# Side chains at the interface between a nanobody and a LysR-type protein

A methionine, its oily side chain set between an arginine and two acidic residues along one helix, marks the site we are studying. It belongs to our target, an HTH lysR-type domain-containing protein from Gammaproteobacteria, and the binder is a nanobody. All structures and outcomes here are computed predictions, untested by experiment.

Target sequence: MHLPPVRQLQYLVALREELHFGKAVRSLNVTQSTLSSGIRELEISLGITLVERTNRSVSFTTAGEKITDRARYVLMQVEDPVTEAKSFTDPLALPLKLGAIPTIASFVMGNFAYALRKANPGLHQHIRENTTANLIAELLDNKLDLALLALPYDVGGLKPA

Starting nanobody: EVQLVESGGGLVQPGGSLRLSCAASGFTSDGYVMAWFRQAPGKEREGVSGIRSYQGYTYYADSVKGRFTISSDNAKNTVYLQMNSLRPEDTAVYYCARRYFFLSYDILDDRYNYWGKGTLVTVSS

Backbone model:
């Protein structure tokens, strides 16, 4: 099994977003020949055509779209070891994931989030707004650390404060 | 047809608040880096705030730390900027921007792939 270099996955993802070689090469700061050969090498190593082009357009095959989705996920996961490394030196380096319903978000969440950052200048806060049902689902799936909701509502196994 | 649409700009008095929205459409990925930039008349465009969606890291320019808060609604593919304690020097056109998450540039660096058309914020008495 031959594993593609990460750079070729980056080329594929960038080309999928732009659907234009010229735009992709500017964004990646590479030459067009580098991007084009990188995609071709990836296609050869995987044994499948991912990208088709004409004089006027670039399009992805069905396989190309699916493989690009996989490549995007791999590239996102590169953040995981970076985050893990930060946690060994600073327990507060991990982002705090907060959710709120829209009716209270701008008023309560702004003041709460501000107070937390003032007390903890290095804290990263990812604030999400959603419906009550979606916030509960995200809490149960460990996609949020805390949620600000209006009660009464059936919160299942979660503990309201 | 990838599109970023800002909304929520307007006229507000000093000390007031506004909330900007940036709706993203045409994107097929849930991994992103998005940021707010602003440009005042006669000045260079500057980064204001940004977010990395995967791990949830948020970033702020020193000039807005503590007053502005970036947030997201991933189901709506929308990023918000809550602007509190507004000052006359916050008067600018505010732009939403989106880029590839795997680029190593500083998040407040203006090398972004996609830009909205902007929304005007005026802070005046």
């Amino acid at each position: 099994m031959h594993l593609p270099p990460v750079r070729q996955l980056q080329y594929l993802v960038a080309l999928r977003e732009e659907l234009h070689f010229g735009k992709a090469v500017r964004s990646l700061n590479v030459t067009q020949s580098t991007l084009s050969s990188g995609i071709r090498e990836l296609e050869i190593s995987l044994g499948i055509t991912l990208v088709e082009r004409t004089n006027r357009s670039v399009s992805f095959t069905t396989a190309g779209e699916k493989i690009t989705d996989r490549a995007r996920y791999v590239l996102m996961q590169v953040e995981d070891p970076v985050t893990e490394a930060k946690s060994f030196t600073d327990p507060l380096a991990l982002p705090l994931k907060l959710g709120a319903i829209p009716t209270i978000a701008s008023f309560v969440m702004g003041n709460f989030a501000y107070a937390l950052r003032k007390a903890n200048p290095g804290l990263h806060q990812h604030i999400r707004e959603n419906t009550t049902a979606n916030l509960i689902a995200e809490l149960l799936d460990n996609k949020l650390d805390l949620a600000l909701l209006a009660l009464p509502y059936d919160v299942g196994g979660l503990k309201p404060a | 047809e990838v599109q970023l649409v800002e909304s929520g700009g307007g006229l507000v008095q000093p000390g007031g608040s506004l909330r900007l929205s940036c709706a993203a459409s045409g994107f097929t990925s849930d991994g992103y880096v998005m940021a707010w930039f602003r440009q005042a008349p006669g000045k260079e465009r500057e980064g204001v705030s940004g977010i990395r969606s995967y791990q949830g890291y948020t970033y702020y320019a020193d000039s807005v730390k503590g007053r502005f808060t970036i947030s997201s609604d991933n189901a709506k593919n929308t990023v918000y900027l809550q602007m509190n304690s507004l000052r006359p020097e916050d008067t600018a056109v505010y732009y939403c921007a989106r880029r590839y998450f795997f680029l190593s540039y500083d998040i407040l660096d203006d090398r972004y792939n996609y830009w909205g058309k902007g929304t005007l914020v005026t802070v005046s008495s």

Residues are numbered sequentially along each chain, not by an antibody scheme. Each trial makes a mutation in the template, meaning the best design so far, and is compared with it.

## Trial 1: F102Y

Q: Phe102, in the binder's CDR3, rests against target Gln10, Val13, Leu28 and Leu75. What happens when F102Y adds a hydroxyl to its ring?

A: The variant scores far below the template and is dropped. It cannot be placed reliably on the target, so its contacts are unknown. This mostly nonpolar patch probably accommodates a polar ring tip poorly.

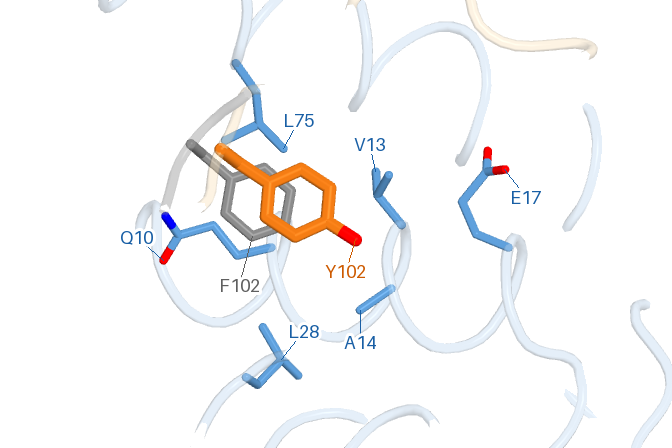
F102Y, with the old side chain in gray, the new one in orange, and target Gln10, Val13, Ala14, Glu17, Leu28 and Leu75 in blue. Dashes in these pictures mark polar contacts in a single prediction; some don't hold up in repeat predictions, and the text doesn't count them.

## Trial 2: Y54F

Q: The binder's Tyr54, in CDR2, lies over target Met76, Gln77, Glu79 and Asp80, and hydrogen bonds to Asp80. What does removing its hydroxyl with Y54F do?

A: Predicted affinity decreases sharply, and Tyr54 stays. No dependable binding mode emerges. Phenylalanine keeps the ring but cannot donate a hydrogen bond, which suggests that the link to Asp80 matters.

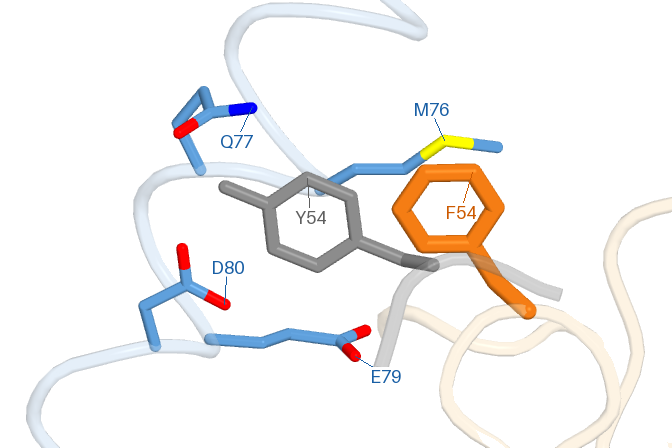
Y54F beside target Met76, Gln77, Glu79 and Asp80.

## Trial 3: Y54S

Q: Y54S offers a hydroxyl on a short side chain, without the ring that covers target Met76 and its neighbors. How does it compare with tyrosine?

A: It is predicted to bind more weakly, so the template stands. Ser54 hydrogen bonds to target Glu79, and binder Gln55 gains a bond to target Thr83, but the ring's packing and its bond to Asp80 are gone. The position seems to need ring and hydroxyl together.

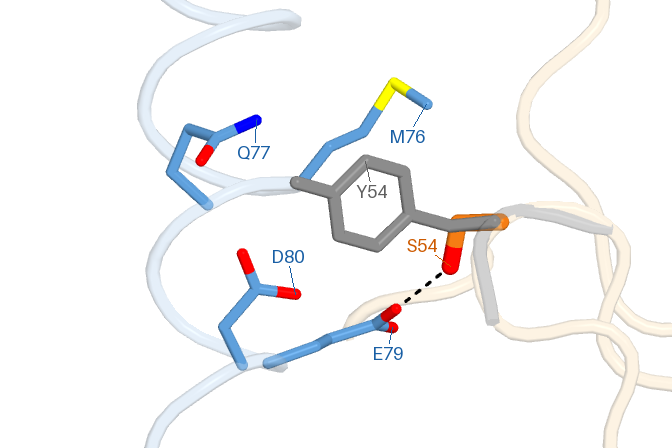
Y54S with target Met76, Gln77, Glu79 and Asp80.

## Trial 4: R52I

Q: Arg52 in the binder's CDR2 forms a salt bridge with target Glu79. What follows when R52I puts a branched hydrocarbon there?

A: The mutation is predicted to destabilize the complex greatly and is discarded. The variant has no trustworthy placement. Isoleucine cannot pair with a carboxylate, so the lost salt bridge is a likely cause.

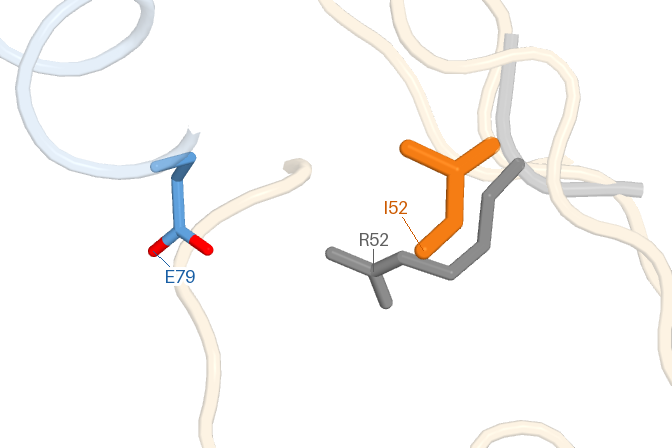
R52I and target Glu79.

## Trial 5: N113D

Q: The binder's Asn113, in CDR3, hydrogen bonds to target Ser27. N113D keeps the shape and adds a negative charge. Which way does the prediction move?

A: This design is predicted to bind much worse, and Asn113 remains. Its position on the target is too uncertain to give contacts. Aspartate lacks the amide's donor group and may also be repelled by nearby target Glu18.

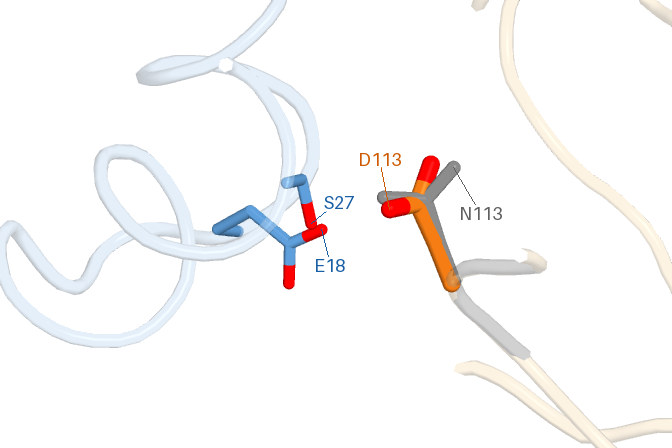
N113D laid onto the earlier design's pose, with target Glu18 and Ser27.

## Trial 6: Y100H

Q: Tyr100 in the binder's CDR3 touches target Ala14, Glu17, Glu18 and Ser27, with hydrogen bonds to Glu18 and the Ala14 backbone. What do you expect from the smaller ring of Y100H?

A: Predicted affinity increases, and this design becomes the template. His100 still contacts Ala14, Glu17 and Glu18, gives up the backbone bond, and hydrogen bonds to Glu17, Glu18 and Ser27. Elsewhere, binder Tyr57 gains contact with target Thr83 and Ala93. A compact ring with two nitrogens plausibly suits this cluster of polar partners better than a single distant hydroxyl.

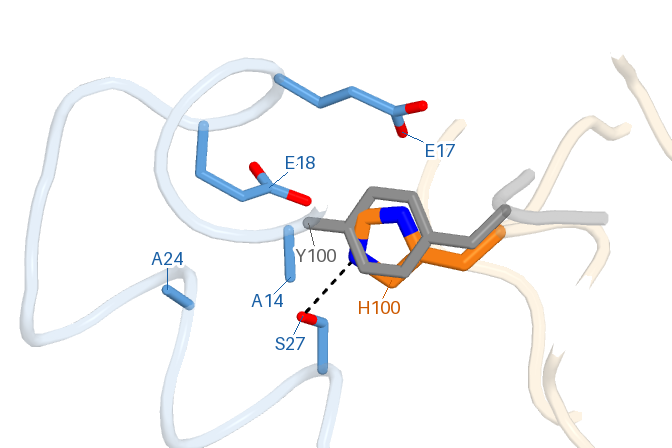
Y100H among target Ala14, Glu17, Glu18, Ala24 and Ser27.

## Trial 7: F101I

Q: The next CDR3 residue, Phe101, sits against target Arg72, Leu75 and Met76. How does F101I, hydrophobic but without a ring, fare?

A: It is predicted to bind far more weakly and is set aside. No convincing arrangement of the complex appears. Isoleucine is shorter and branches near the backbone, so it probably cannot cover the same surface.

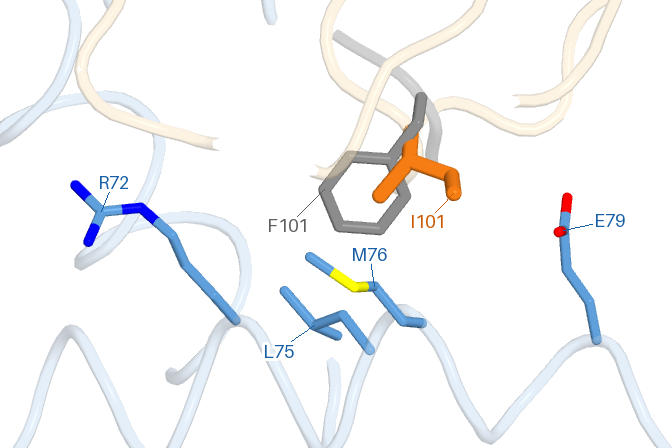
F101I next to target Arg72, Leu75, Met76 and Glu79.

## Trial 8: F101W

Q: F101W instead enlarges the ring that meets target Arg72, Leu75 and Met76. What is the result?

A: The design scores below the template, which keeps Phe101. Trp101 retains those partners, reaches target Val13 and hydrogen bonds to the Leu75 backbone. Binder Ser29 and Tyr54 also gain bonds to target Glu17 and Gln77, respectively. These additions do not explain the decline, though the bulkier ring may fit with some strain.

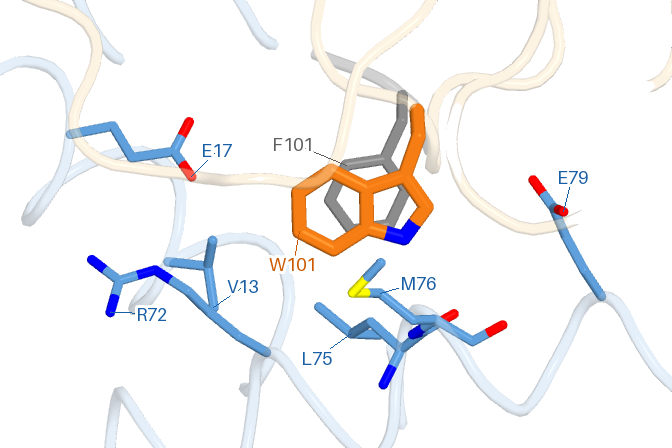
F101W with target Val13, Glu17, Arg72, Leu75, Met76 and Glu79.

## Trial 9: R52N

Q: Return to binder Arg52 and its salt bridge with target Glu79. What does R52N, polar but neutral, do?

A: Predicted affinity decreases, so Arg52 is retained. Asn52 only grazes Glu79. Other contacts shift: binder Gln55 and Ser71 gain bonds to target Thr83 and Glu129, respectively, while binder Tyr57 stops packing against Thr83. Both replacements at position 52 suggest that arginine's reach and charge are useful.

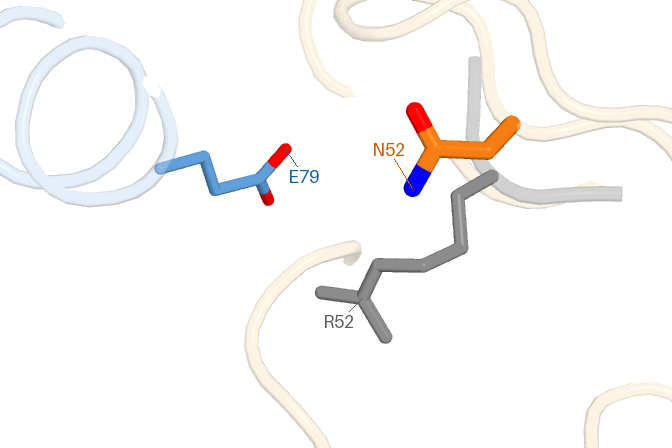
R52N and target Glu79.

## Trial 10: Y114R

Q: Tyr114, in the binder's CDR3, leans on target Glu18 and hydrogen bonds to it. What happens when Y114R introduces a positive charge?

A: The variant is predicted to bind more tightly, and Y114R joins Y100H in the template. Arg114 forms a salt bridge with Glu18, which apparently outweighs its closeness to the like charge of target Lys23. Changes elsewhere may contribute: binder Phe27 now meets target Arg16 and Glu17, and binder Tyr105 meets target Val82, although binder Tyr57 loses its packing with target Thr83 and Ala93.

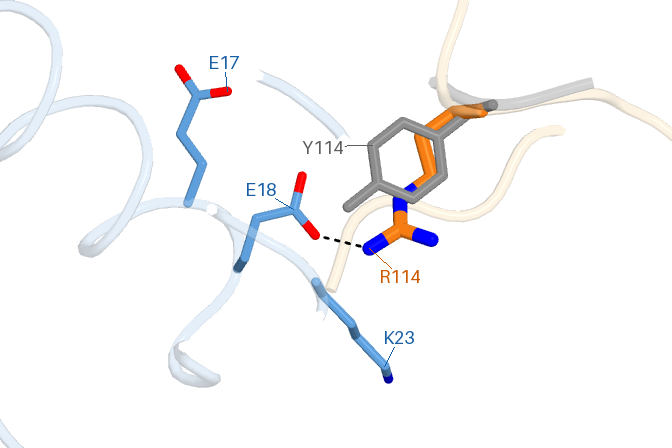
Y114R near target Glu17, Glu18 and Lys23.

## Trial 11: H100R

Q: Binder His100 now contacts target Ala14, Glu17 and Ser27, hydrogen bonding to the last two. How does H100R fare in this acidic neighborhood?

A: It scores far below the template, and His100 stays. The prediction settles on no reliable complex. Although the charge looks complementary, arginine may be too long and flexible for a spot that accepts rings.

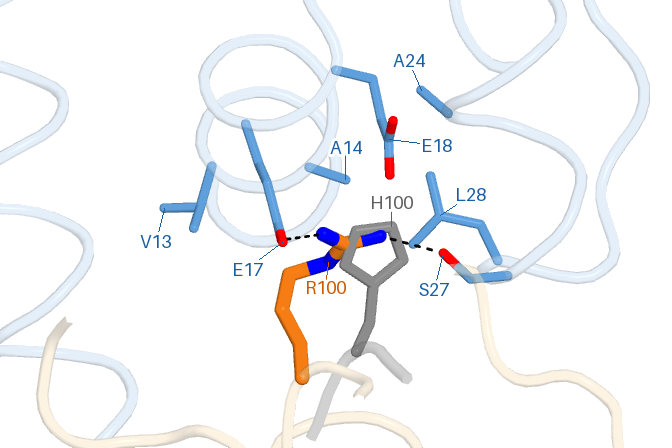
H100R among target Val13, Ala14, Glu17, Glu18, Ala24, Ser27 and Leu28.

## Trial 12: T58H

Q: In the template, CDR2 residue Thr58 makes only glancing contact with target Gln125. What does the larger side chain of T58H bring?

A: Predicted affinity is essentially unchanged, and the mutation is not carried forward. His58 lies against target Gln125 and His126 and bonds to the Gln125 backbone, while binder Arg52 adds packing with target Glu79. The new contacts may merely repay the cost of displacing water from polar groups.

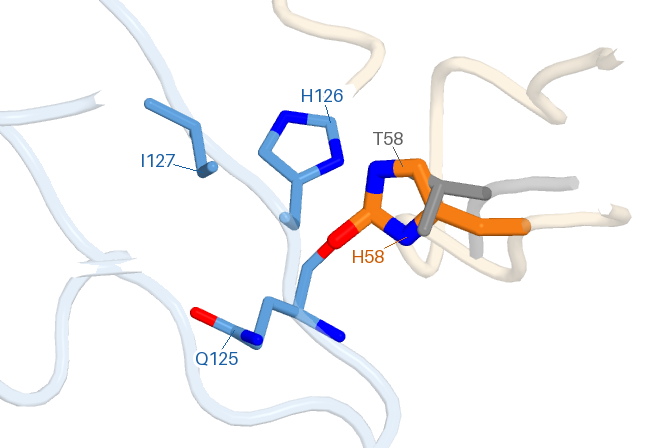
T58H beside target Gln125, His126 and Ile127.

## Trial 13: Q55Y

Q: Gln55 in the binder's CDR2 touches target Glu79 and hydrogen bonds to Asp80. What follows when Q55Y places a second tyrosine beside binder Tyr54?

A: The mutation is predicted to destabilize the complex severely and is rejected. Tyr55 keeps both interactions and also reaches target Thr83. However, Tyr54 loses its packing against target Gln77 and Asp80, while gaining a hydrogen bond to Gln77. The added ring may push its neighbor out of a better position.

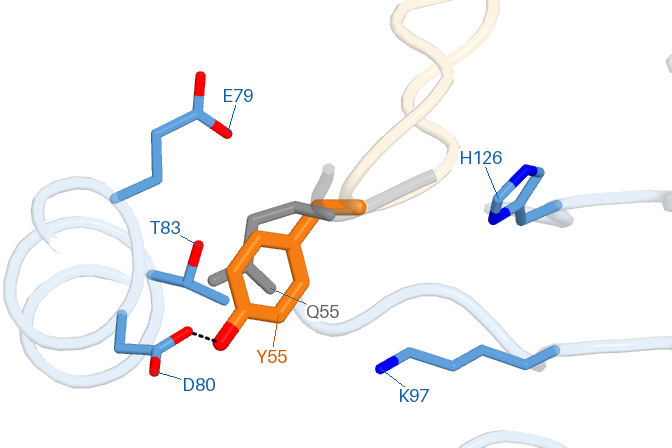
Q55Y with target Glu79, Asp80, Thr83, Lys97 and His126.

## Trial 14: F102Y

Q: With His100 and Arg114 in the template, binder Phe102 contacts target Gln10, Val13, Ala14, Leu28 and Leu75. How does F102Y behave in this setting?

A: Again it is predicted to bind much worse, so Phe102 remains. This time contacts can be read: Tyr102 hydrogen bonds to the Ala14 backbone but no longer packs against Ala14 or Leu28. Binder His100 also loses packing with target Ser27, as does binder Phe27 with target Arg16. Making room for the hydroxyl seems to disturb a close nonpolar fit.

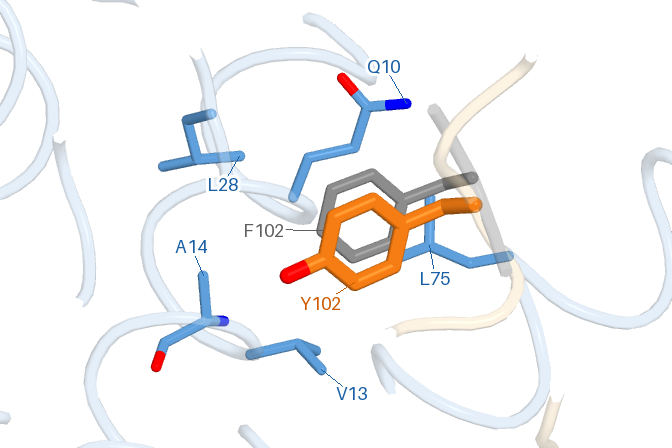
F102Y among target Gln10, Val13, Ala14, Leu28 and Leu75.

## Trial 15: F101L

Q: Binder Phe101 still covers target Arg72, Leu75 and Met76. Leucine branches farther from the backbone than isoleucine, so what does F101L do?

A: Predicted affinity decreases steeply, leaving the template as it is. No credible placement is found. Both aliphatic replacements suffer larger setbacks than tryptophan, which points to a preference for a flat aromatic face of phenylalanine's size.

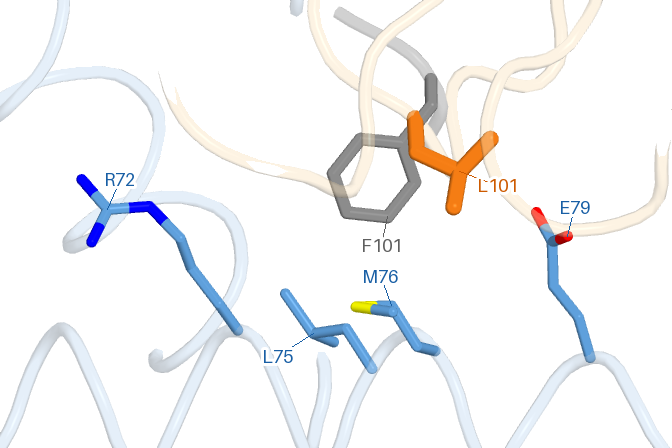
F101L next to target Arg72, Leu75, Met76 and Glu79.

## Trial 16: G56S

Q: Gly56, in the binder's CDR2, just brushes target Pro95, Gln125 and His126. What happens when G56S gives it a side chain?

A: The variant scores about level with the template and is not adopted. Ser56 makes no consistent contact with the target. Binder Arg52 gains packing with target Glu79, and binder Phe27 loses it with target Arg16. Serine probably has little to engage here.

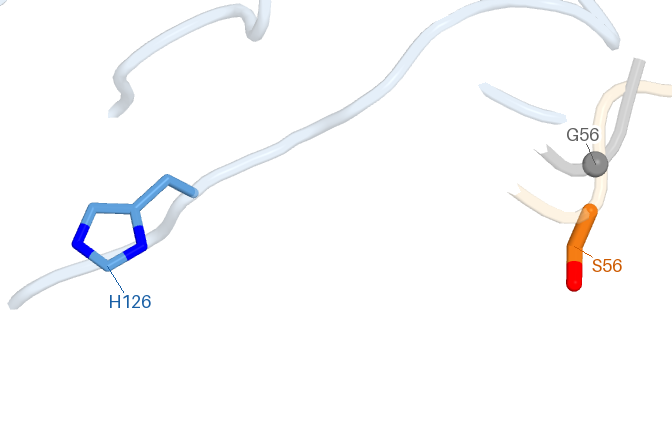
G56S and target His126.

## The resulting design

The best design overall is Y100H+Y114R, from trial 10. It is predicted to bind better than the starting nanobody, with moderate confidence in the modelled interface.

Final sequence: EVQLVESGGGLVQPGGSLRLSCAASGFTSDGYVMAWFRQAPGKEREGVSGIRSYQGYTYYADSVKGRFTISSDNAKNTVYLQMNSLRPEDTAVYYCARRHFFLSYDILDDRYNRWGKGTLVTVSS

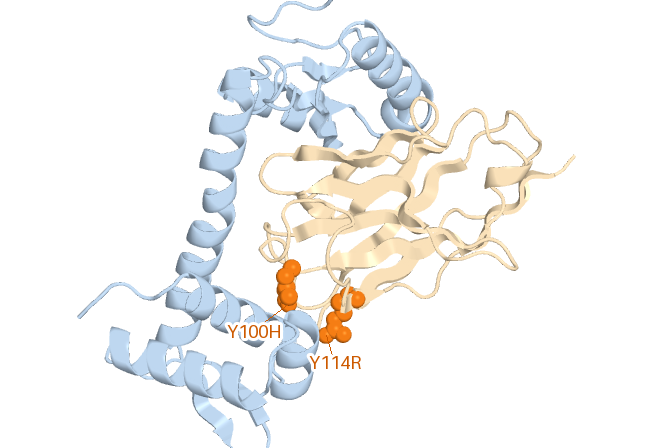
The whole final complex, with the target in pale blue, the binder in pale orange and the Y100H+Y114R side chains as orange spheres.

## What this target wants from a binder

The predictions favor phenylalanines at binder positions 101 and 102, covering the nonpolar surface around target Val13, Leu28, Leu75 and Met76. At target Glu79 and Asp80, they favor a long cation at binder position 52, a ring with a hydroxyl at 54, and glutamine over tyrosine at 55. Around target Glu17, Glu18 and Ser27, they favor the binder's compact His100, neutral Asn113 and positive Arg114. The binder's framework also contributes modelled contacts, untested by mutation: Ser72 pairs with the backbone of target Ile127 and Glu129, and Arg19 forms a salt bridge with Glu129.

On the binder, the predictions argue against a hydroxyl at 102, aliphatic or oversized side chains at 101, an acid at 113, arginine at 100, and stripping Arg52 of its charge or Tyr54 of either ring or hydroxyl. The mutations tried at 56 and 58 make little difference. Extra contacts alone do not ensure higher predicted affinity, and the favored side chains appear to match both the chemistry and the space available.